# Side-chain choices in a nanobody against a 2'-5' RNA ligase

The nanobody covers a mixed surface on the 2'-5' RNA ligase of Pedobacter: a hydrophobic patch on the strands, bordered by acidic side chains, the start of a helix and the C-terminal loop.

Target sequence: MEDLYFIAIIPPVGLRERIDEIRKEVSLDHGVYSALKPPVHITLAAPFKLKPAMEQQLIQKLKSLCNFDPFIQKLEDFDGFPEHTVFIKALKNTGISALYKNLKAALKPYTEGSKNPINPHITIAYRDAKEAYPKIMEQYQNRRFREEFLTDHFTLLKHDGKRWNIHSEYYAQPAASQLEMSL

Starting nanobody: QVQLQESGGGLVQPGGSLRLSCAASGFSISTHDIGWVRQAPGEGREWVSAIIVKRGFKYYADSVKGRFTIARDNVKNTLYLLMDSLKSDDTAVYYCARINPSFGLSLHKIDYWGQGTQVTVSS

Computed backbone of the complex, before any changes:
């Protein structure tokens, strides 16, 4: 028996709520629901299966990747993968590229990652959106969305058979040697 | 009444140093995320540095890492930005900003802004 996991960046709660309003708008306007099931996220590692006995080894490996510096993640407008996914673009940057590369290397014993560089995005419609895709794109392709947030952690999500749950969070521990608290 | 008052800007030659101060009132700097945002002429605002209190760490933009240091004095309720090895690209108005933690470092959801202090790096 194997459990199902994926690894993602989860934006701050206020931004998640704002993006979830967009996901709900798409759902109401076009009758699509698949994108509502996971929390709002940017995928770093696509879903993979793991035997329960290997979970602690995975967690220790992920803890070893916490030595990254926090970085600003910018979000800019909408795009799509024809004709199955509509999303908010997340601008590629050296921080997310390095984190993705390090995660892909660390996950090799557990899953076969993509050969491609990361294409960061936040999905607002997919899977059940094939027929609605042209109308969703018509609604969003020229719509402006500009936001940014601090990425200071990545998240392991685990499926319980019905929904994706946050299993553990891995916070950046930057190399900055000193935090001057008071004088 | 929350207020943020910046000071310490000025004209400096490349390679020089400055210390910016932000005196905070109406809240305790020890319990709120706070940082520095700059805006160069004709450009958008960008984060320079911030203190994230809950996590106990400092954020720095790549363009200033190793040259700038953010610090605070909880007794004086004052945030500082120590700027070394200044370059012409650092010329901007520098703002102190109190962060809304629900939105991270979103510039669209800043709780309070200071009035800004001008830093000019010119040969």
């Amino acid at each position: 028996m194997e459990d199902l996991y994926f690894i993602a960046i989860i934006p701050p709660v206020g931004l998640r709520e704002r993006i979830d309003e967009i996901r709900k708008e798409v759902s109401l306007d076009h009758g699509v629901y698949s994108a509502l099931k996971p929390p709002v996220h940017i995928t770093l590692a696509a879903p993979f299966k793991l035997k329960p006995a290997m979970e602690q080894q995975l967690i220790q490996k992920l803890k070893s990747l916490c030595n990254f510096d926090p970085f600003i993640q910018k979000l800019e407008d909408f795009d799509g993968f024809p004709e199955h996914t509509v999303f908010i673009k997340a601008l590629k940057n050296t921080g997310i590229s390095a984190l993705y590369k390090n995660l892909k290397a660390a996950l090799k014993p557990y899953t076969e990652g993509s050969k491609n560089p990361i294409n960061p995005h936040i999905t607002i419609a997919y899977r059940d959106a094939k027929e609605a895709y042209p109308k969703i794109m018509e609604q969003y392709q020229n719509r402006r969305f500009r936001e940014e947030f601090l990425t200071d952690h990545f998240t392991l999500l685990k499926h319980d058979g019905k929904r994706w749950n946050i299993h553990s969070e891995y916070y950046a521990q930057p190399a900055a040697s000193q935090l001057e608290m008071s004088l | 009444q929350v207020q943020l008052q910046e000071s310490g800007g000025g004209l400096v030659q490349p390679g020089g140093s400055l210390r910016l101060s932000c005196a905070a009132s109406g809240f305790s700097i020890s319990t709120h995320d706070i940082g520095w945002v700059r805006q160069a002429p004709g450009e958008g605002r960008e984060w320079v540095s911030a203190i994230i209190v809950k996590r106990g760490f400092k954020y720095y933009a790549d363009s200033v890492k190793g040259r700038f240091t953010i610090a605070r004095d909880n007794v004086k309720n004052t945030l500082y930005l120590l700027m070394d090895s200044l370059k012409s690209d650092d010329t901007a108005v520098y703002y102190c900003a109190r962060i809304n933690p629900s939105f991270g470092l979103s510039l669209h959801k800043i709780d309070y802004w200071g009035q800004g202090t001008q830093v000019t790096v010119s040969s």

All structures and binding effects here are computed, not measured. Numbering is sequential along each chain, rather than by an antibody scheme. Residues belong to the binder unless labelled as the target's.

## 1. Candidate S102R

With S102R, predicted binding comes out stronger than for the starting design. In CDR3, Ser102 makes a backbone hydrogen bond to target Gly14. Arginine keeps it, lies against target Val13 and forms a salt bridge with target Glu17, which probably explains the gain. This candidate becomes the running best.

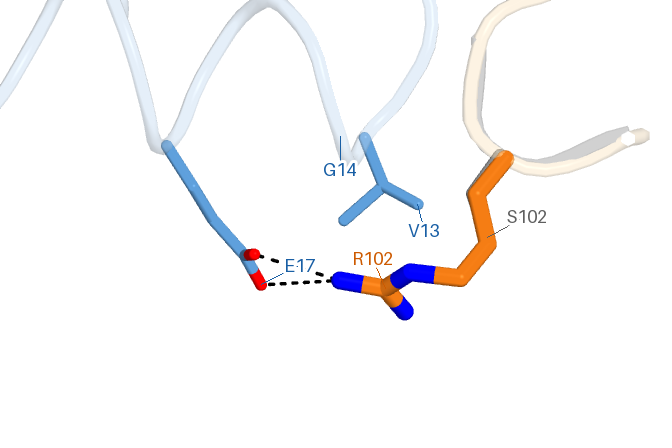
S102R, with the old side chain gray, the new one orange, and target Val13, Gly14 and Glu17 blue. Dashes in these pictures mark polar contacts in a single prediction; some don't hold up in repeat predictions, and the text doesn't count them.

## 2. Candidate Y59M/F103V

Y59M/F103V, applied to the running best, yields a much looser predicted binder. Tyr59 in CDR2 rests on target Ile72 and Leu150, and Phe103 in CDR3 on target Gly14 and Leu15. The candidate has no reliable pose. Removing two rings plausibly costs hydrophobic packing, but their effects cannot be separated.

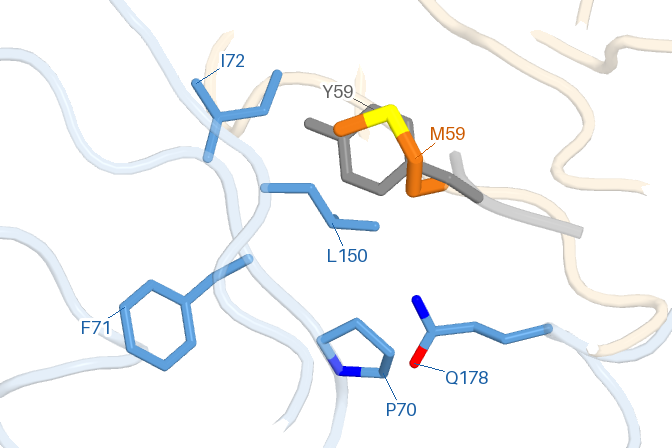
Y59M beside target Ile72 and Leu150.

## 3. Candidate F57R/R102S

Carrying F57R/R102S, the binder is expected to attach far less firmly. Phe57 in CDR2 contacts target Pro70 and Pro174, nonpolar rings that may suit arginine poorly. Restoring Ser102 also removes the partner of target Glu17. The new pose is uncertain, and either substitution could contribute.

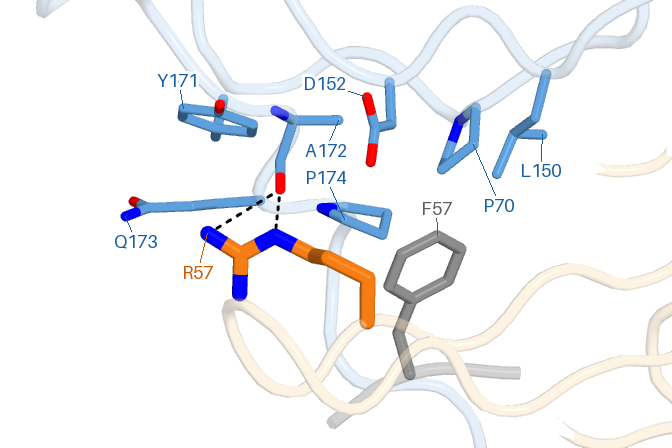
F57R near target Pro70, Asp152 and Pro174.

## 4. Candidate R55L/L107V

With R55L/L107V, modelled binding comes out far weaker than for the running best. In CDR2, Arg55 lies against target Tyr171, whereas leucine meets target Asp152. In CDR3, Val107 keeps the backbone hydrogen bond to target Glu148 but loses leucine's packing there. Tyr59 also leaves target Leu150, so several losses may combine.

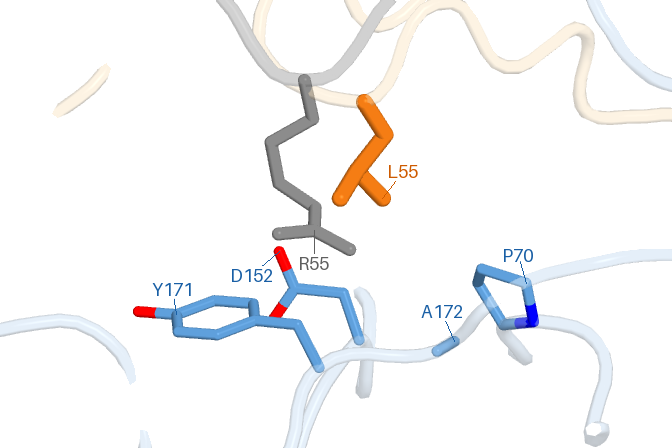
R55L with target Asp152 and Tyr171.

## 5. Candidate R55N

R55N yields a much looser binder in the prediction. Asparagine gives up target Tyr171, perhaps for lack of reach, and only grazes target Ala172 and Leu179. Lys54 takes up contact with that tyrosine, apparently without compensating, while framework Lys65 loses its salt bridge to target Asp69.

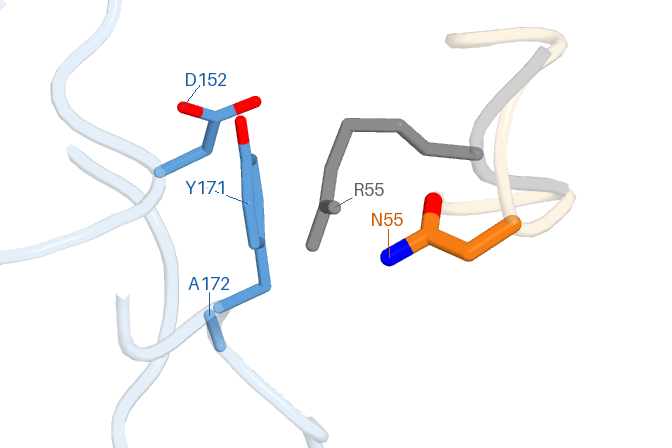
R55N near target Asp152, Tyr171 and Ala172.

## 6. Candidate L105R

Carrying L105R, the binder is predicted to hold far less firmly. Leu105 in CDR3 shares target Ile72 and Leu150 with Tyr59. No dependable pose emerges for the candidate, but burying a charge against this hydrophobic patch is a likely penalty.

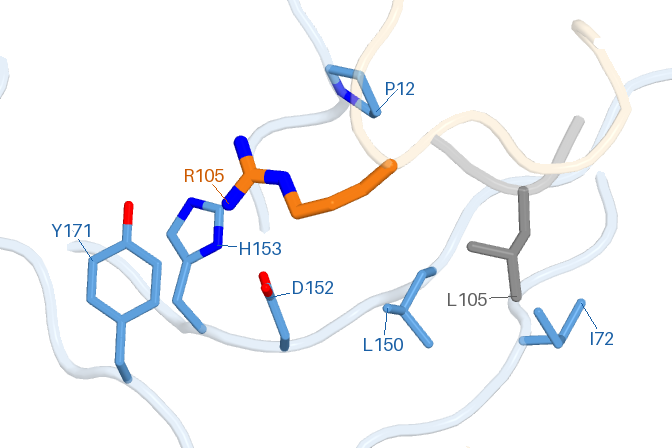
L105R laid onto the earlier design's pose, near target Ile72 and Leu150.

## 7. Candidate Y59T

With Y59T, computed binding is far weaker than for the running best. Threonine still touches target Ile72 and Leu150, though it presumably covers them less fully than tyrosine. New contacts appear elsewhere, including a salt bridge from Glu46 to target Lys74, but Phe103 leaves target Leu15 and Leu107 loses its hydrogen bond to target Glu148.

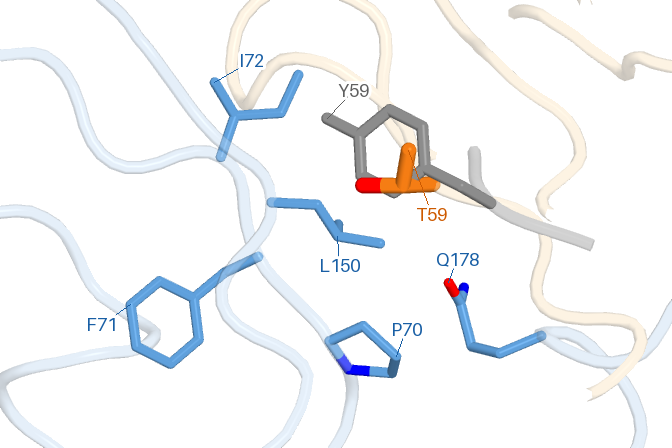
Y59T beside target Ile72 and Leu150.

## 8. Candidate F57H/G104D

F57H/G104D yields a much looser predicted binder. Histidine is more polar than the phenylalanine lying on target Pro70 and Pro174, while aspartate adds bulk and charge where Gly104 in CDR3 skims target Pro12. Without a trustworthy pose, the cause remains unresolved.

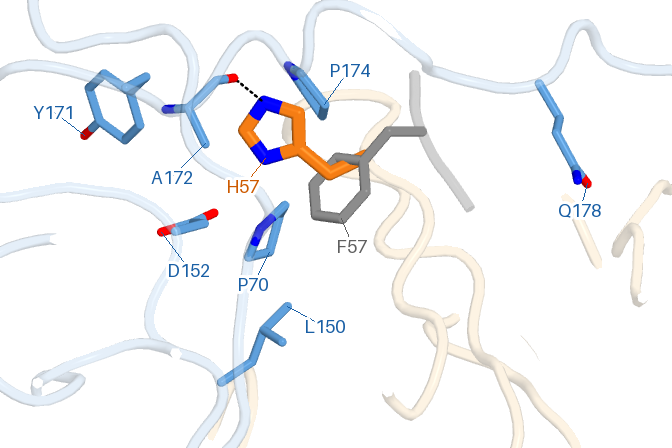
F57H with target Pro70, Leu150 and Pro174.

## 9. Candidate K58A

Carrying K58A, the binder is expected to attach more firmly. Lys58 in CDR2 hydrogen-bonds to target Gln178 and lies against it and target Glu180, whereas alanine merely brushes target Gln178 and Leu179. These reduced contacts do not explain the improvement. The running best is now S102R/K58A.

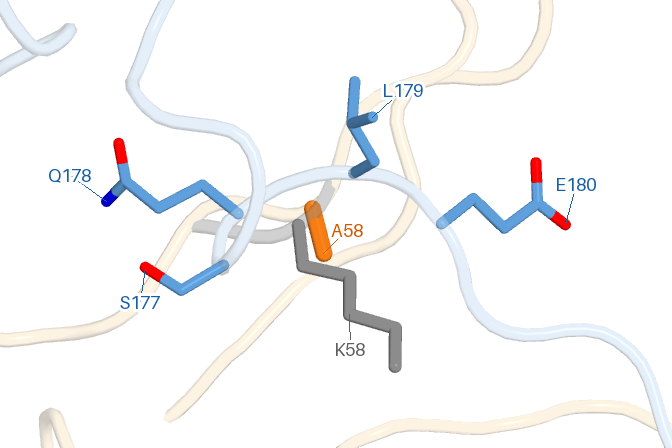
K58A beside target Gln178, Leu179 and Glu180.

## 10. Candidate G56I/H108K

With G56I/H108K, predicted binding comes out weaker than for the running best. Position 56 in CDR2 scarcely reaches the target's C-terminal loop with either residue. In CDR3, Lys108 preserves histidine's hydrogen bond and packing with target Arg146 but loses target Glu147. That loss may matter, as may giving up glycine's backbone freedom.

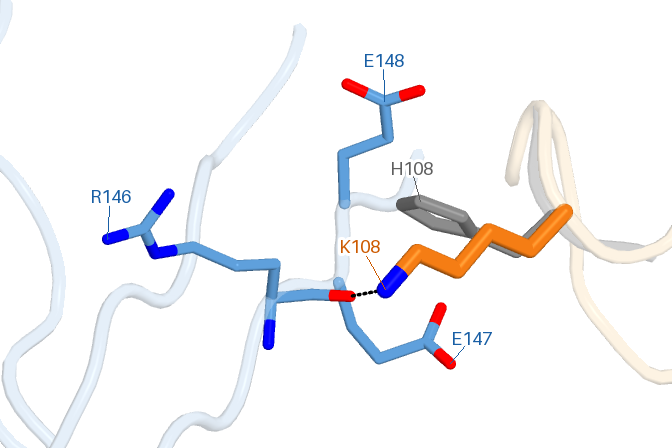
H108K with target Arg146, Glu147 and Glu148.

## 11. Candidate F57Y

F57Y yields a binder predicted to be about equivalent to the running best. Both rings contact target Pro70, Leu150, Asp152 and Pro174, and tyrosine adds a hydrogen bond to the aspartate. That bond may only repay the cost of stripping water from its partners. The running best is unchanged.

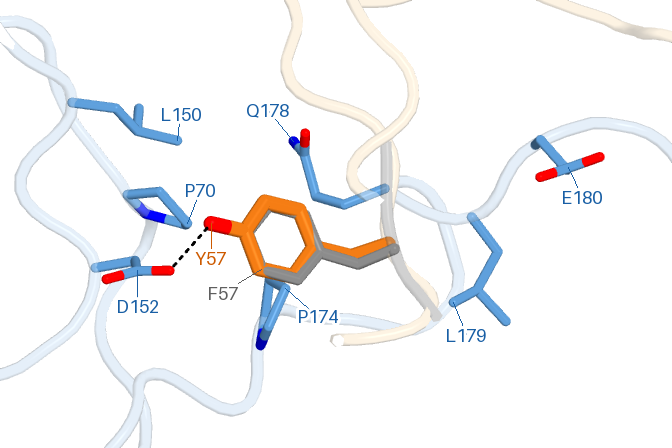
F57Y among target Pro70, Leu150, Asp152 and Pro174.

## 12. Candidate I52K

Carrying I52K, the binder attaches far less firmly in the model. Ile52 in CDR2 sits against target Leu150, and lysine does too. The contact survives, so the likely problem is a charged group placed beside a nonpolar surface.

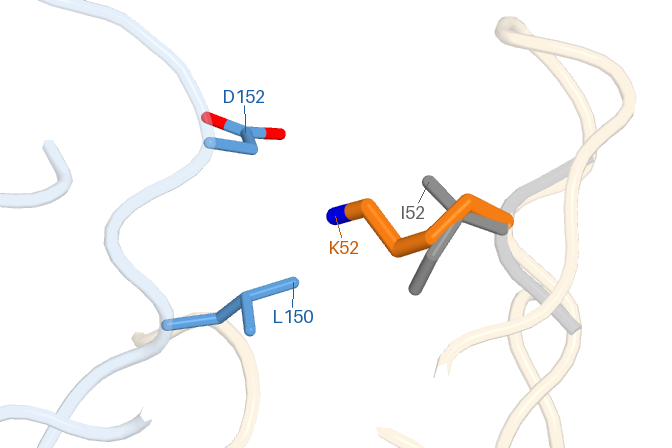
I52K near target Leu150 and Asp152.

## 13. Candidate S106L

With S106L, computed binding falls far below that of the running best. Ser106 in CDR3 hydrogen-bonds to target Glu147; leucine instead presses against target Leu15, Glu147, Glu148 and Phe149. Although His108 gains hydrogen bonds, Phe103 loses target Leu15 and Leu107 loses target Glu148. The larger side chain appears to displace its neighbours.

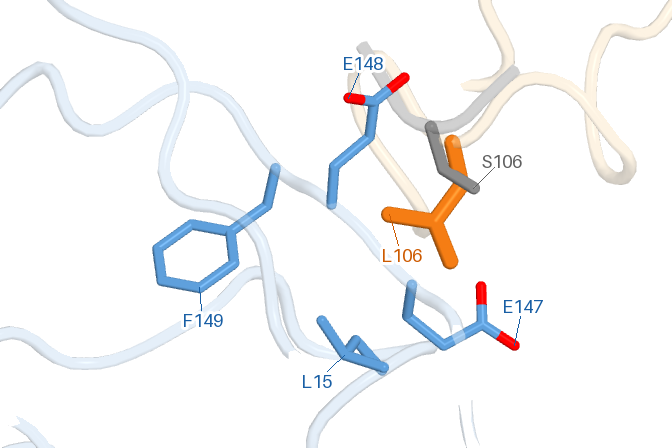
S106L among target Leu15, Glu147, Glu148 and Phe149.

## 14. Candidate R55Y/H108Y

R55Y/H108Y yields a much looser modelled binder. Tyr55 trades target Tyr171 for packing and a hydrogen bond with target Asp152, while Tyr108 leaves target Arg146 and Glu147 for target Arg18. Lys65 also parts from target Asp69 and Leu107 from target Glu148, suggesting that one or both rings shift the interface.

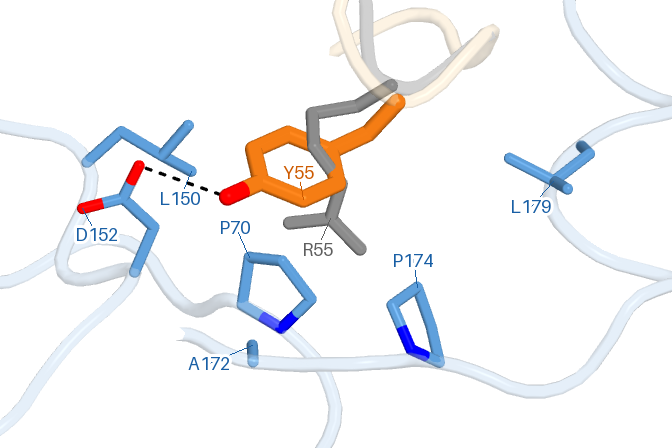
R55Y near target Asp152 and Ala172, with the old binder laid onto the new pose.

## 15. Candidate R55M

Carrying R55M, the binder is expected to hold far less firmly. Methionine settles against target Asp152 and Ala172 instead of target Tyr171, and the salt bridge from Lys65 to target Asp69 disappears. A long, flexible side chain seems insufficient without arginine's flat, charged tip.

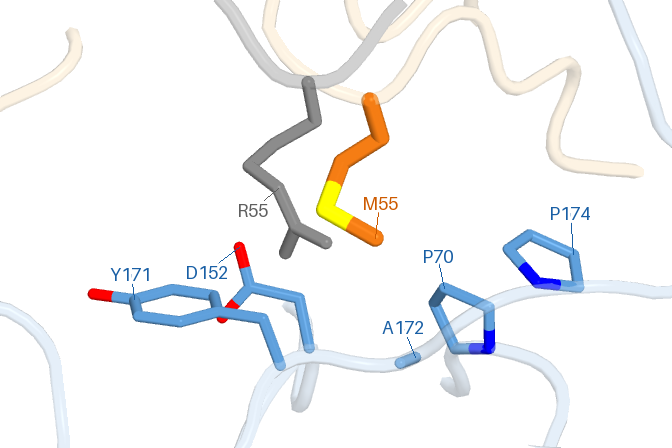
R55M with target Asp152, Tyr171 and Ala172.

## 16. Candidate F57Y/H108S

With F57Y/H108S, predicted binding comes out stronger than for the running best. Tyr57 again keeps the ring's packing and hydrogen-bonds to target Asp152. Ser108 gives up histidine's contacts with target Arg146 and replaces packing against target Glu147 with a hydrogen bond. Since F57Y alone changes little, the gain probably comes from H108S, by itself or together with Tyr57. Both substitutions are kept.

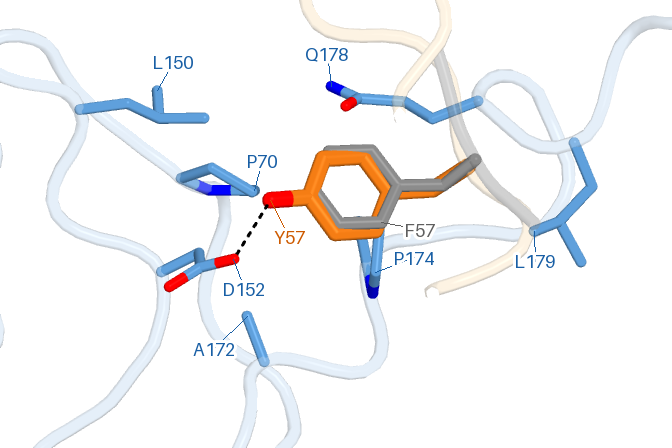
F57Y beside target Pro70, Leu150, Asp152 and Pro174.

## What this target wants from a binder

The best design overall carries F57Y/K58A/S102R/H108S. It is predicted to bind far more strongly than the starting nanobody, and its interface is modelled with confidence.

Final sequence: QVQLQESGGGLVQPGGSLRLSCAASGFSISTHDIGWVRQAPGEGREWVSAIIVKRGYAYYADSVKGRFTIARDNVKNTLYLLMDSLKSDDTAVYYCARINPRFGLSLSKIDYWGQGTQVTVSS

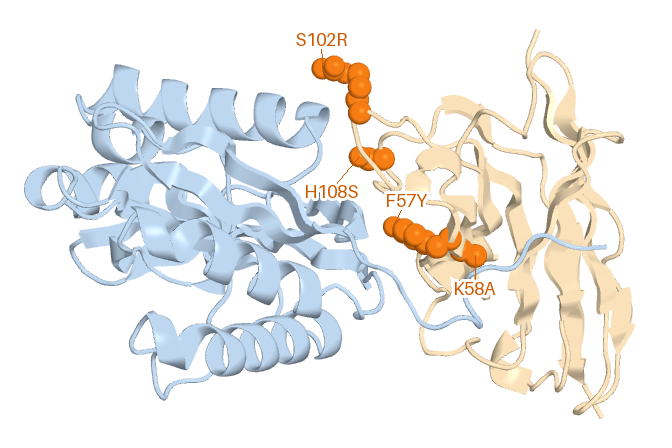
The whole final complex, with the target pale blue, the binder pale orange and the side chains that differ from the start as orange spheres.

The predictions favor hydrophobic cover for target Ile72 and Leu150, supplied by Ile52, Tyr59 and Leu105, with phenylalanine or tyrosine at binder position 57 against the target's prolines. Around this core, they favor Arg55 against target Tyr171, Arg102 paired with target Glu17, and small hydrogen-bonding side chains, Ser106 and Ser108, facing target Glu147. Alanine is preferred to lysine at position 58. Phe103 and Leu107 also contact the target, though neither is tested alone.

The substitutions to avoid, by these predictions, are those that put charge on the hydrophobic patch, shrink Tyr59, replace Arg55 or add bulk at position 106.